Substitutions in a minibinder against short-chain dehydrogenase/reductase 2b

Target, short-chain dehydrogenase/reductase 2b from a flowering plant: MDLFCKILRLISSENILIVKFQGDREANYLVNNAGVFGVEVDGDALRAKNIDPEIWLAGKAMNLIQDVVKITYDTAKQCLDTNYYGLKNLTEALLPLLQRSTSGARIVNVSSLRGELRHVPNVQIRKELREIDTLTEDKIDRILQKFLHDLQHDALEANGWQMMLMPYSISKATLNAYTRLLAEKYPNMRINCVHPGYVNTDINWHTGTLPVEEGAEGPVMLALLPEGGPTGRYFDRTQVAEF

Starting binder, 65 residues: MRRRIVFNIIVLRDRDDNTLTILVFDDDDVVVIRKLNFDPSDPSDNRLLRRILLELVKYFFSSRR

In the starting model, the binder's first strand and its flanking loops run along target residues D24 to G35, joined to them by backbone hydrogen bonds. The binder's helix lies against the target helix bearing V212, A216, V220 and L224. All structures and outcomes here come from computation, not experiment.

Each variant is built from and compared with the baseline, the best design so far. Substitutions are always in the binder.

1. Does the L53V variant gain or lose affinity for the target? It is predicted to lose a great deal. In the binder helix, L53 rests against target V220 and L224, whereas the shorter valine only grazes V220. The binder also shifts, and its V57 loses contact with target P219. Valine probably lacks the reach to fill this hydrophobic site. The starting design remains the baseline.

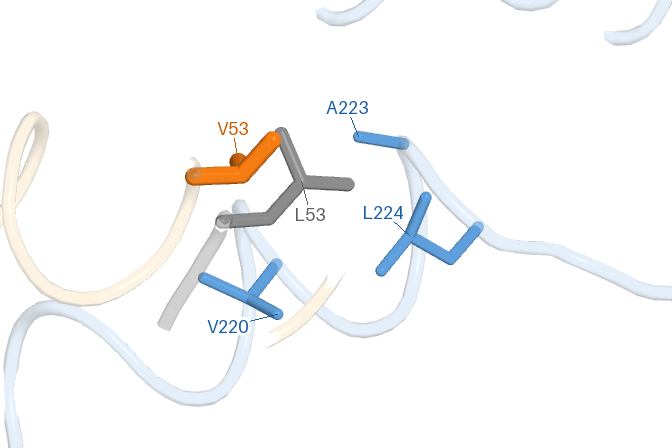
L53V near target V220, A223 and L224, with the old side chain gray, the new one orange and target residues blue. Each close-up shows one of several predicted models, with close polar atoms joined by dashes; only those that persist from model to model count as bonds in the text.

2. Do L12Y and L53H together disrupt association with the target? Yes, predicted association is severely disrupted, and both are dropped. In the baseline, binder L12 meets target F21 and A27, while binder L53 meets target V220 and L224. The variant cannot be placed reliably, so its contacts are unknown. More polar rings may suit these nonpolar sites poorly, but neither substitution can be blamed individually.

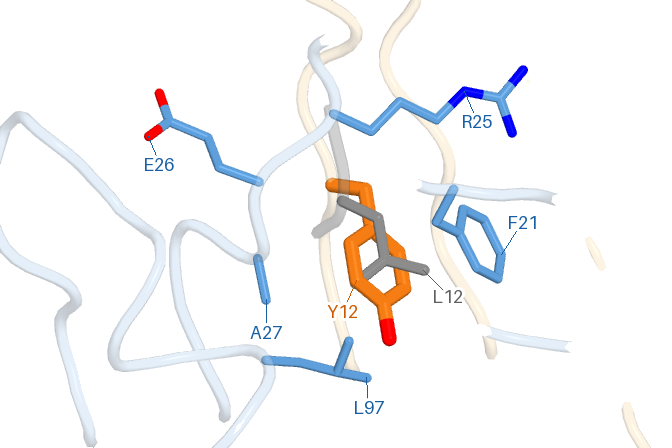
L12Y near target F21, R25, A27 and L97.

3. Does L12I with F60L help, hurt or make no difference? It helps predicted binding. On the first strand, I12 keeps target F21 and A27 and adds R25. In the helix, L60 gives up phenylalanine's contact with target N33. Isoleucine's preference for strands may contribute, though the two effects are not separated. Both substitutions enter the baseline.

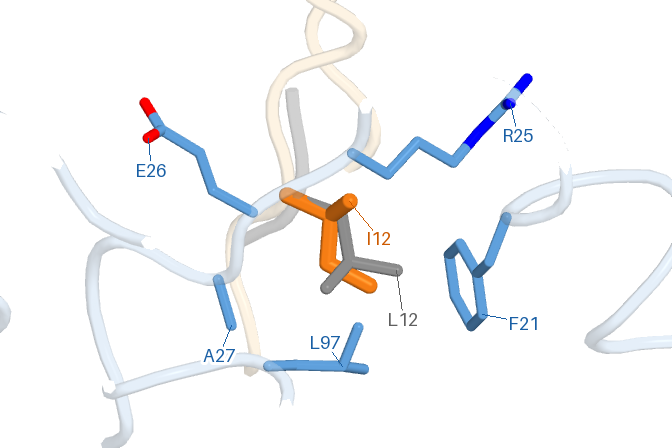
L12I near target F21, R25, A27 and L97.

4. Should the F25I variant bind worse than the baseline? No, it is expected to bind about as well. On the binder's second strand, F25 only brushes target I11, while isoleucine settles against target L90. Either hydrophobic side chain seems acceptable here, and F25 stays.

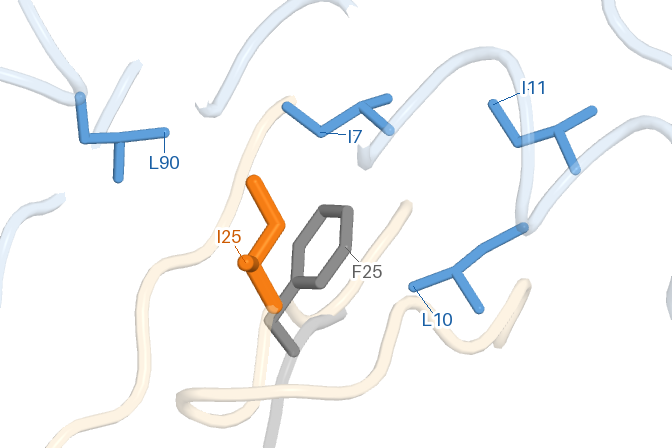
F25I near target I7, L10, I11 and L90.

5. Do D27E and R50K damage the interface? Yes, predicted binding suffers, and neither is kept. Binder loop position 27 makes no lasting target contact with either side chain. In the helix, R50 touches target L224 and forms a salt bridge with target E217, while lysine keeps only L224. The lost bridge is the likelier cause, although R50K is not tested alone.

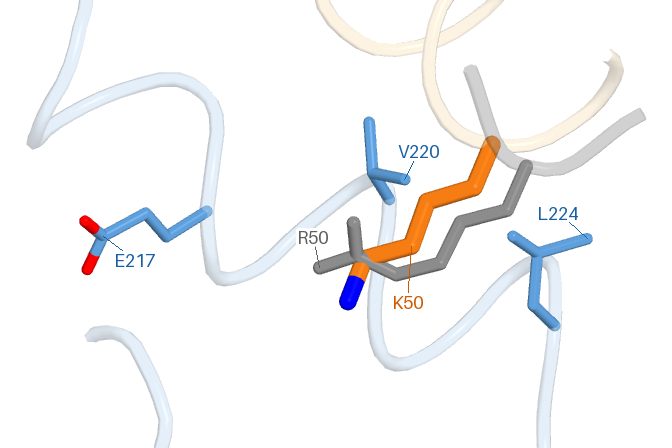
R50K near target E217, V220 and L224.

6. Does the I12K variant gain or lose affinity? Its predicted affinity falls sharply, so I12 stays. Isoleucine lies against target F21, R25 and A27, but the lysine variant yields no dependable bound arrangement. A positive charge is plausibly unwelcome in a largely nonpolar patch beside an arginine.

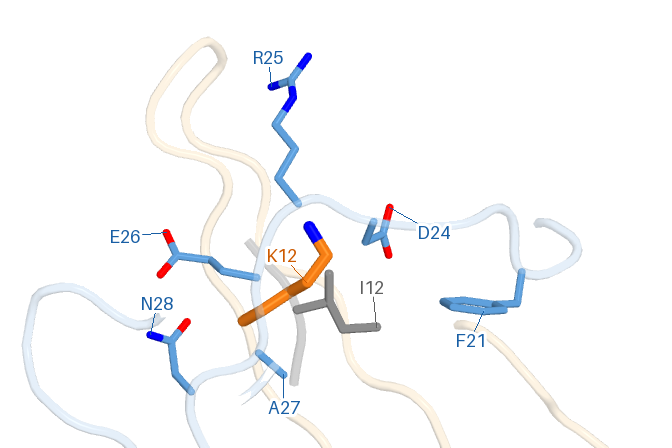
I12K near target F21, R25, E26 and A27.

7. Does D16S disrupt association? No, it promotes association in the model. Binder loop residue D16 hydrogen-bonds to the backbone of target D24 but brings two negative charges close together. Serine loses that bond and rests against D24 without the repulsion, which probably explains the gain. Nearby, binder R15 trades its salt bridge with target D24 for a hydrogen bond to target T102. D16S is carried forward.

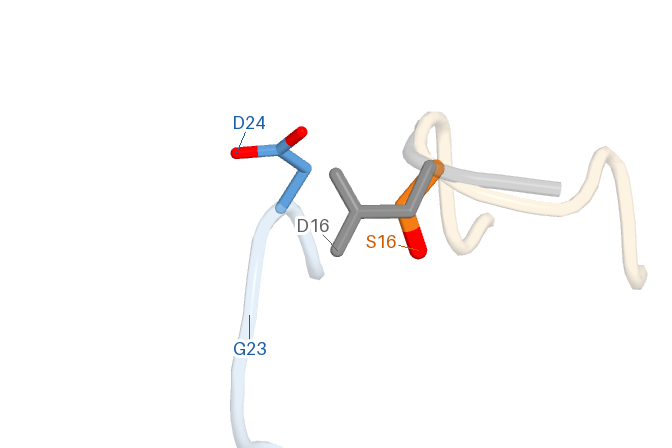
D16S near target G23 and D24.

8. Is K58A helpful, harmful or neutral? It is predicted to help. In the binder helix, K58 touches target E213, while alanine touches both V212 and E213. The binder shifts, and its N8 gains hydrogen bonds to the backbone of target N33 and A34 as its I5 loses one to target G35. A small side chain may let the helices sit together more comfortably. K58A joins the baseline.

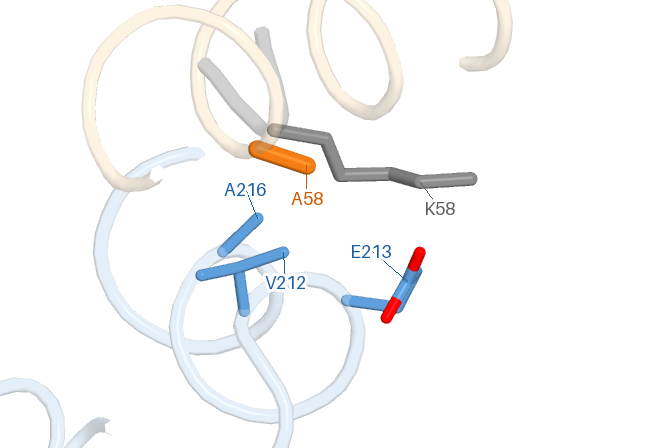
K58A near target V212, E213 and A216.

9. Should the V6M variant bind worse than the baseline? No, predicted binding is about the same. Binder loop residue V6 lies against target N33 and A34, whereas methionine only skims A34. These contacts appear to contribute little, and V6 is retained.

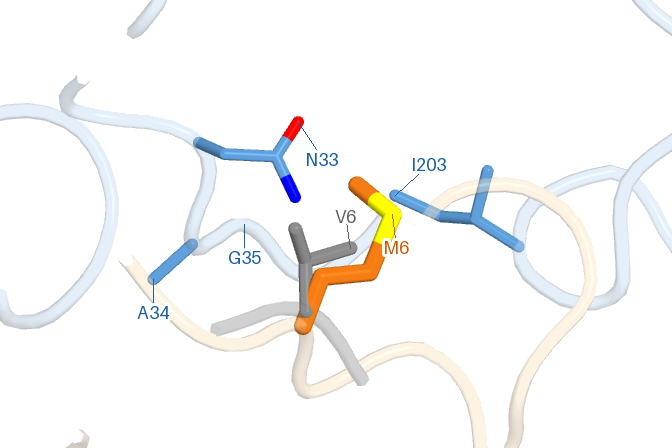
V6M near target N33, A34, G35 and I203.

10. Do F7Y and N8T damage the interface? Yes, modelled binding suffers, and the pair is discarded. Binder position 7 still hydrogen-bonds to target N33. At the start of the first strand, N8 bonds to the backbone of target N33 and A34, while threonine instead bonds to target N32 and touches L30 and L90. These new contacts may not make up for asparagine's hold on the target backbone.

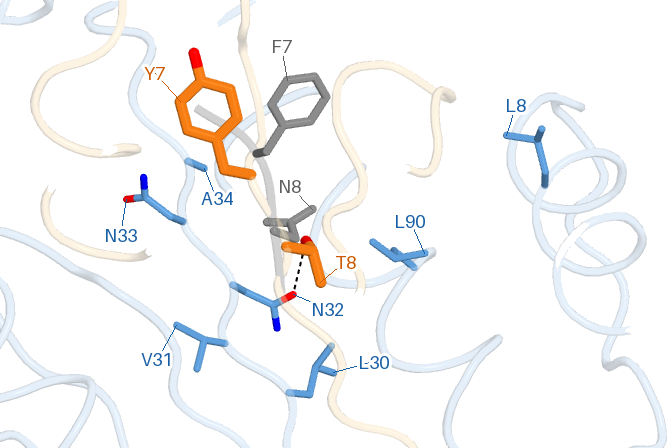
N8T and F7Y near target L30, N32, N33, A34 and L90.

11. Does the R64K variant gain or lose affinity? Neither; predicted affinity is conserved. Near the binder's C-terminus, R64 leans on target D202, which lysine scarcely reaches. The positive charge is preserved, and close contact seems unnecessary. The baseline keeps R64.

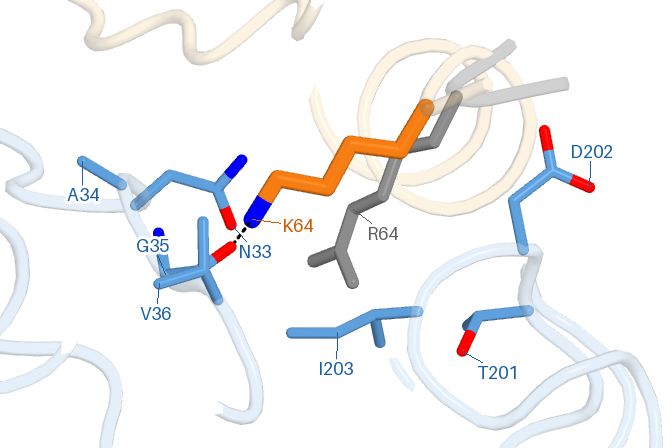
R64K near target T201, D202 and I203.

12. Do D29Q and Y59N disrupt association? No, computed association is essentially unaffected. Binder loop position 29 only grazes target L10 before and after, and helix position 59 has no persistent target partner in either form. Both seem peripheral to binding, and neither substitution is adopted.

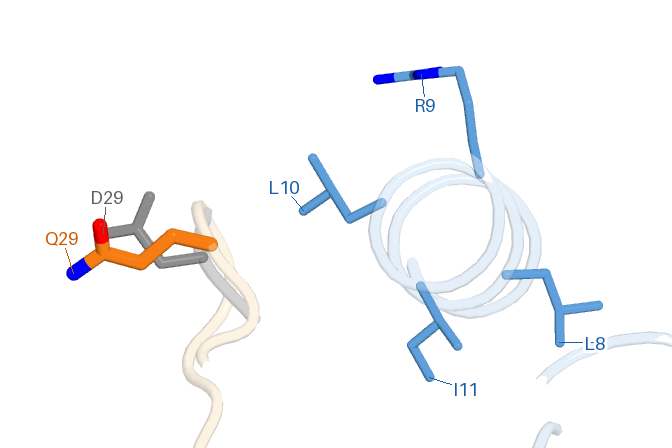
D29Q near target L8, R9, L10 and I11.

13. Does D17T help, hurt or make no difference? It is predicted to be neutral. Neither aspartate nor threonine at this binder loop position holds a contact with the target, which may be why removing the charge matters so little. D17 stays.

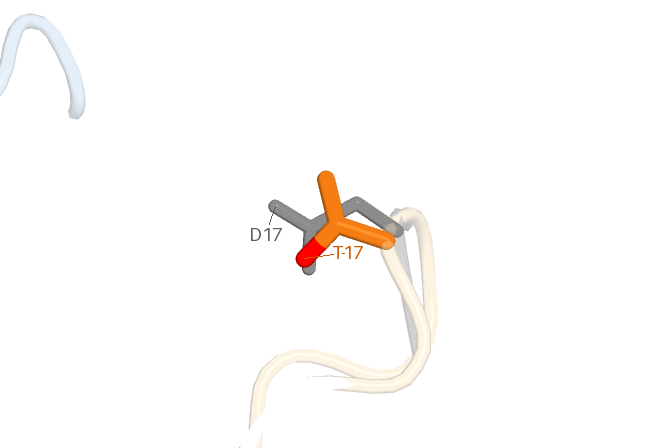
D17T, with no target residue close enough to be drawn.

14. Should F7Y alone weaken binding relative to the baseline? No, binding is expected to be about the same, and F7 stays. Either residue in this binder loop makes a backbone hydrogen bond with target N33. Because variant 10 shares this baseline, the result points to N8T as the likely source of that earlier loss.

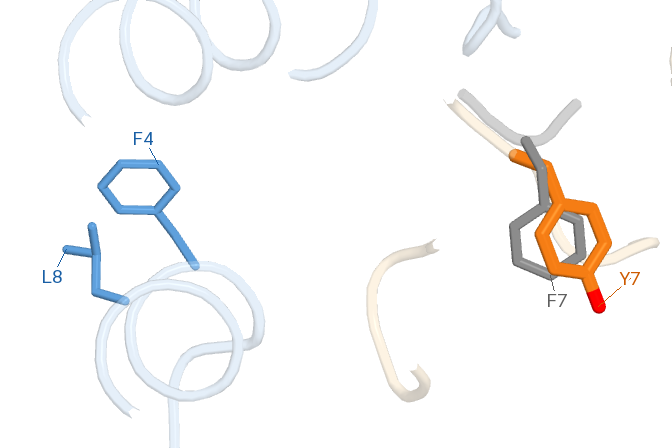
F7Y near target F4 and L8.

15. Do R15Y and L53F damage the interface? Yes, predicted binding suffers, and neither is kept. Binder Y15 preserves arginine's backbone bond with target D24 and its contact with E26, adding contact with D24 and a hydrogen bond to E26. Binder F53 keeps target V220 and L224 and also reaches Y29 and A223. These added contacts do not explain the loss. Crowding at position 53 or removal of a positive charge near the target's acidic residues could contribute.

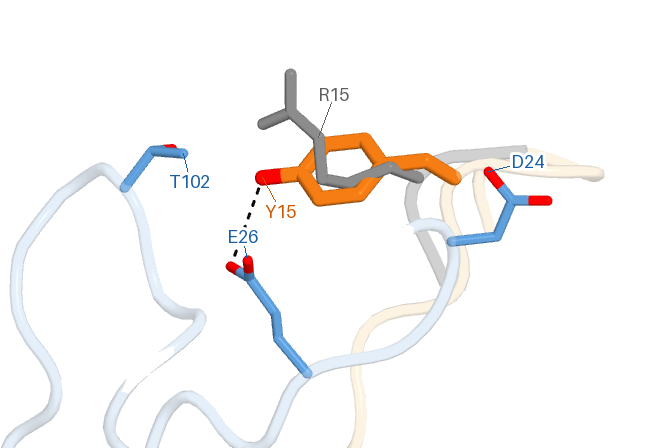
R15Y near target D24, E26 and T102.

The best design overall is variant 8, which carries L12I, D16S, K58A and F60L. It is predicted to bind far better than the starting design, and its interface is modelled with confidence.

Final binder: MRRRIVFNIIVIRDRSDNTLTILVFDDDDVVVIRKLNFDPSDPSDNRLLRRILLELVAYLFSSRR

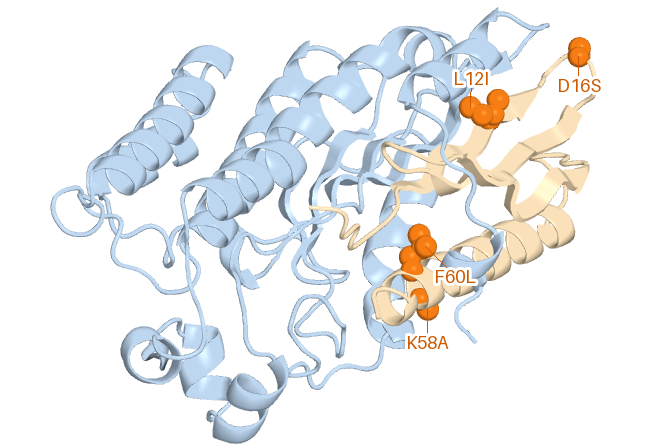
The final complex, with the target pale blue, the binder pale orange and side chains that differ from the start as orange spheres.

For this target, the predictions favor a binder whose residues 7 to 15 hydrogen-bond along target D24 to A34. Within that stretch they prefer asparagine at position 8, to bond with the target backbone, and an aliphatic residue such as isoleucine at position 12, where lysine is very costly. Just beyond it, uncharged serine at position 16 suits target D24 better than aspartate does.

In the binder helix, the models place hydrophobic L49, L53, L54, V57 and F61 over the target surface from V212 to L224. They favor leucine at 53, a small residue such as alanine at 58 and, less certainly, arginine at 50 to pair with target E217. They argue against valine at 53, and more tentatively against rings at 12, 15 or 53, which appear only in paired substitutions. Binder positions 6, 7, 17, 25, 29, 59 and 64 accept the substitutions tried with little predicted change.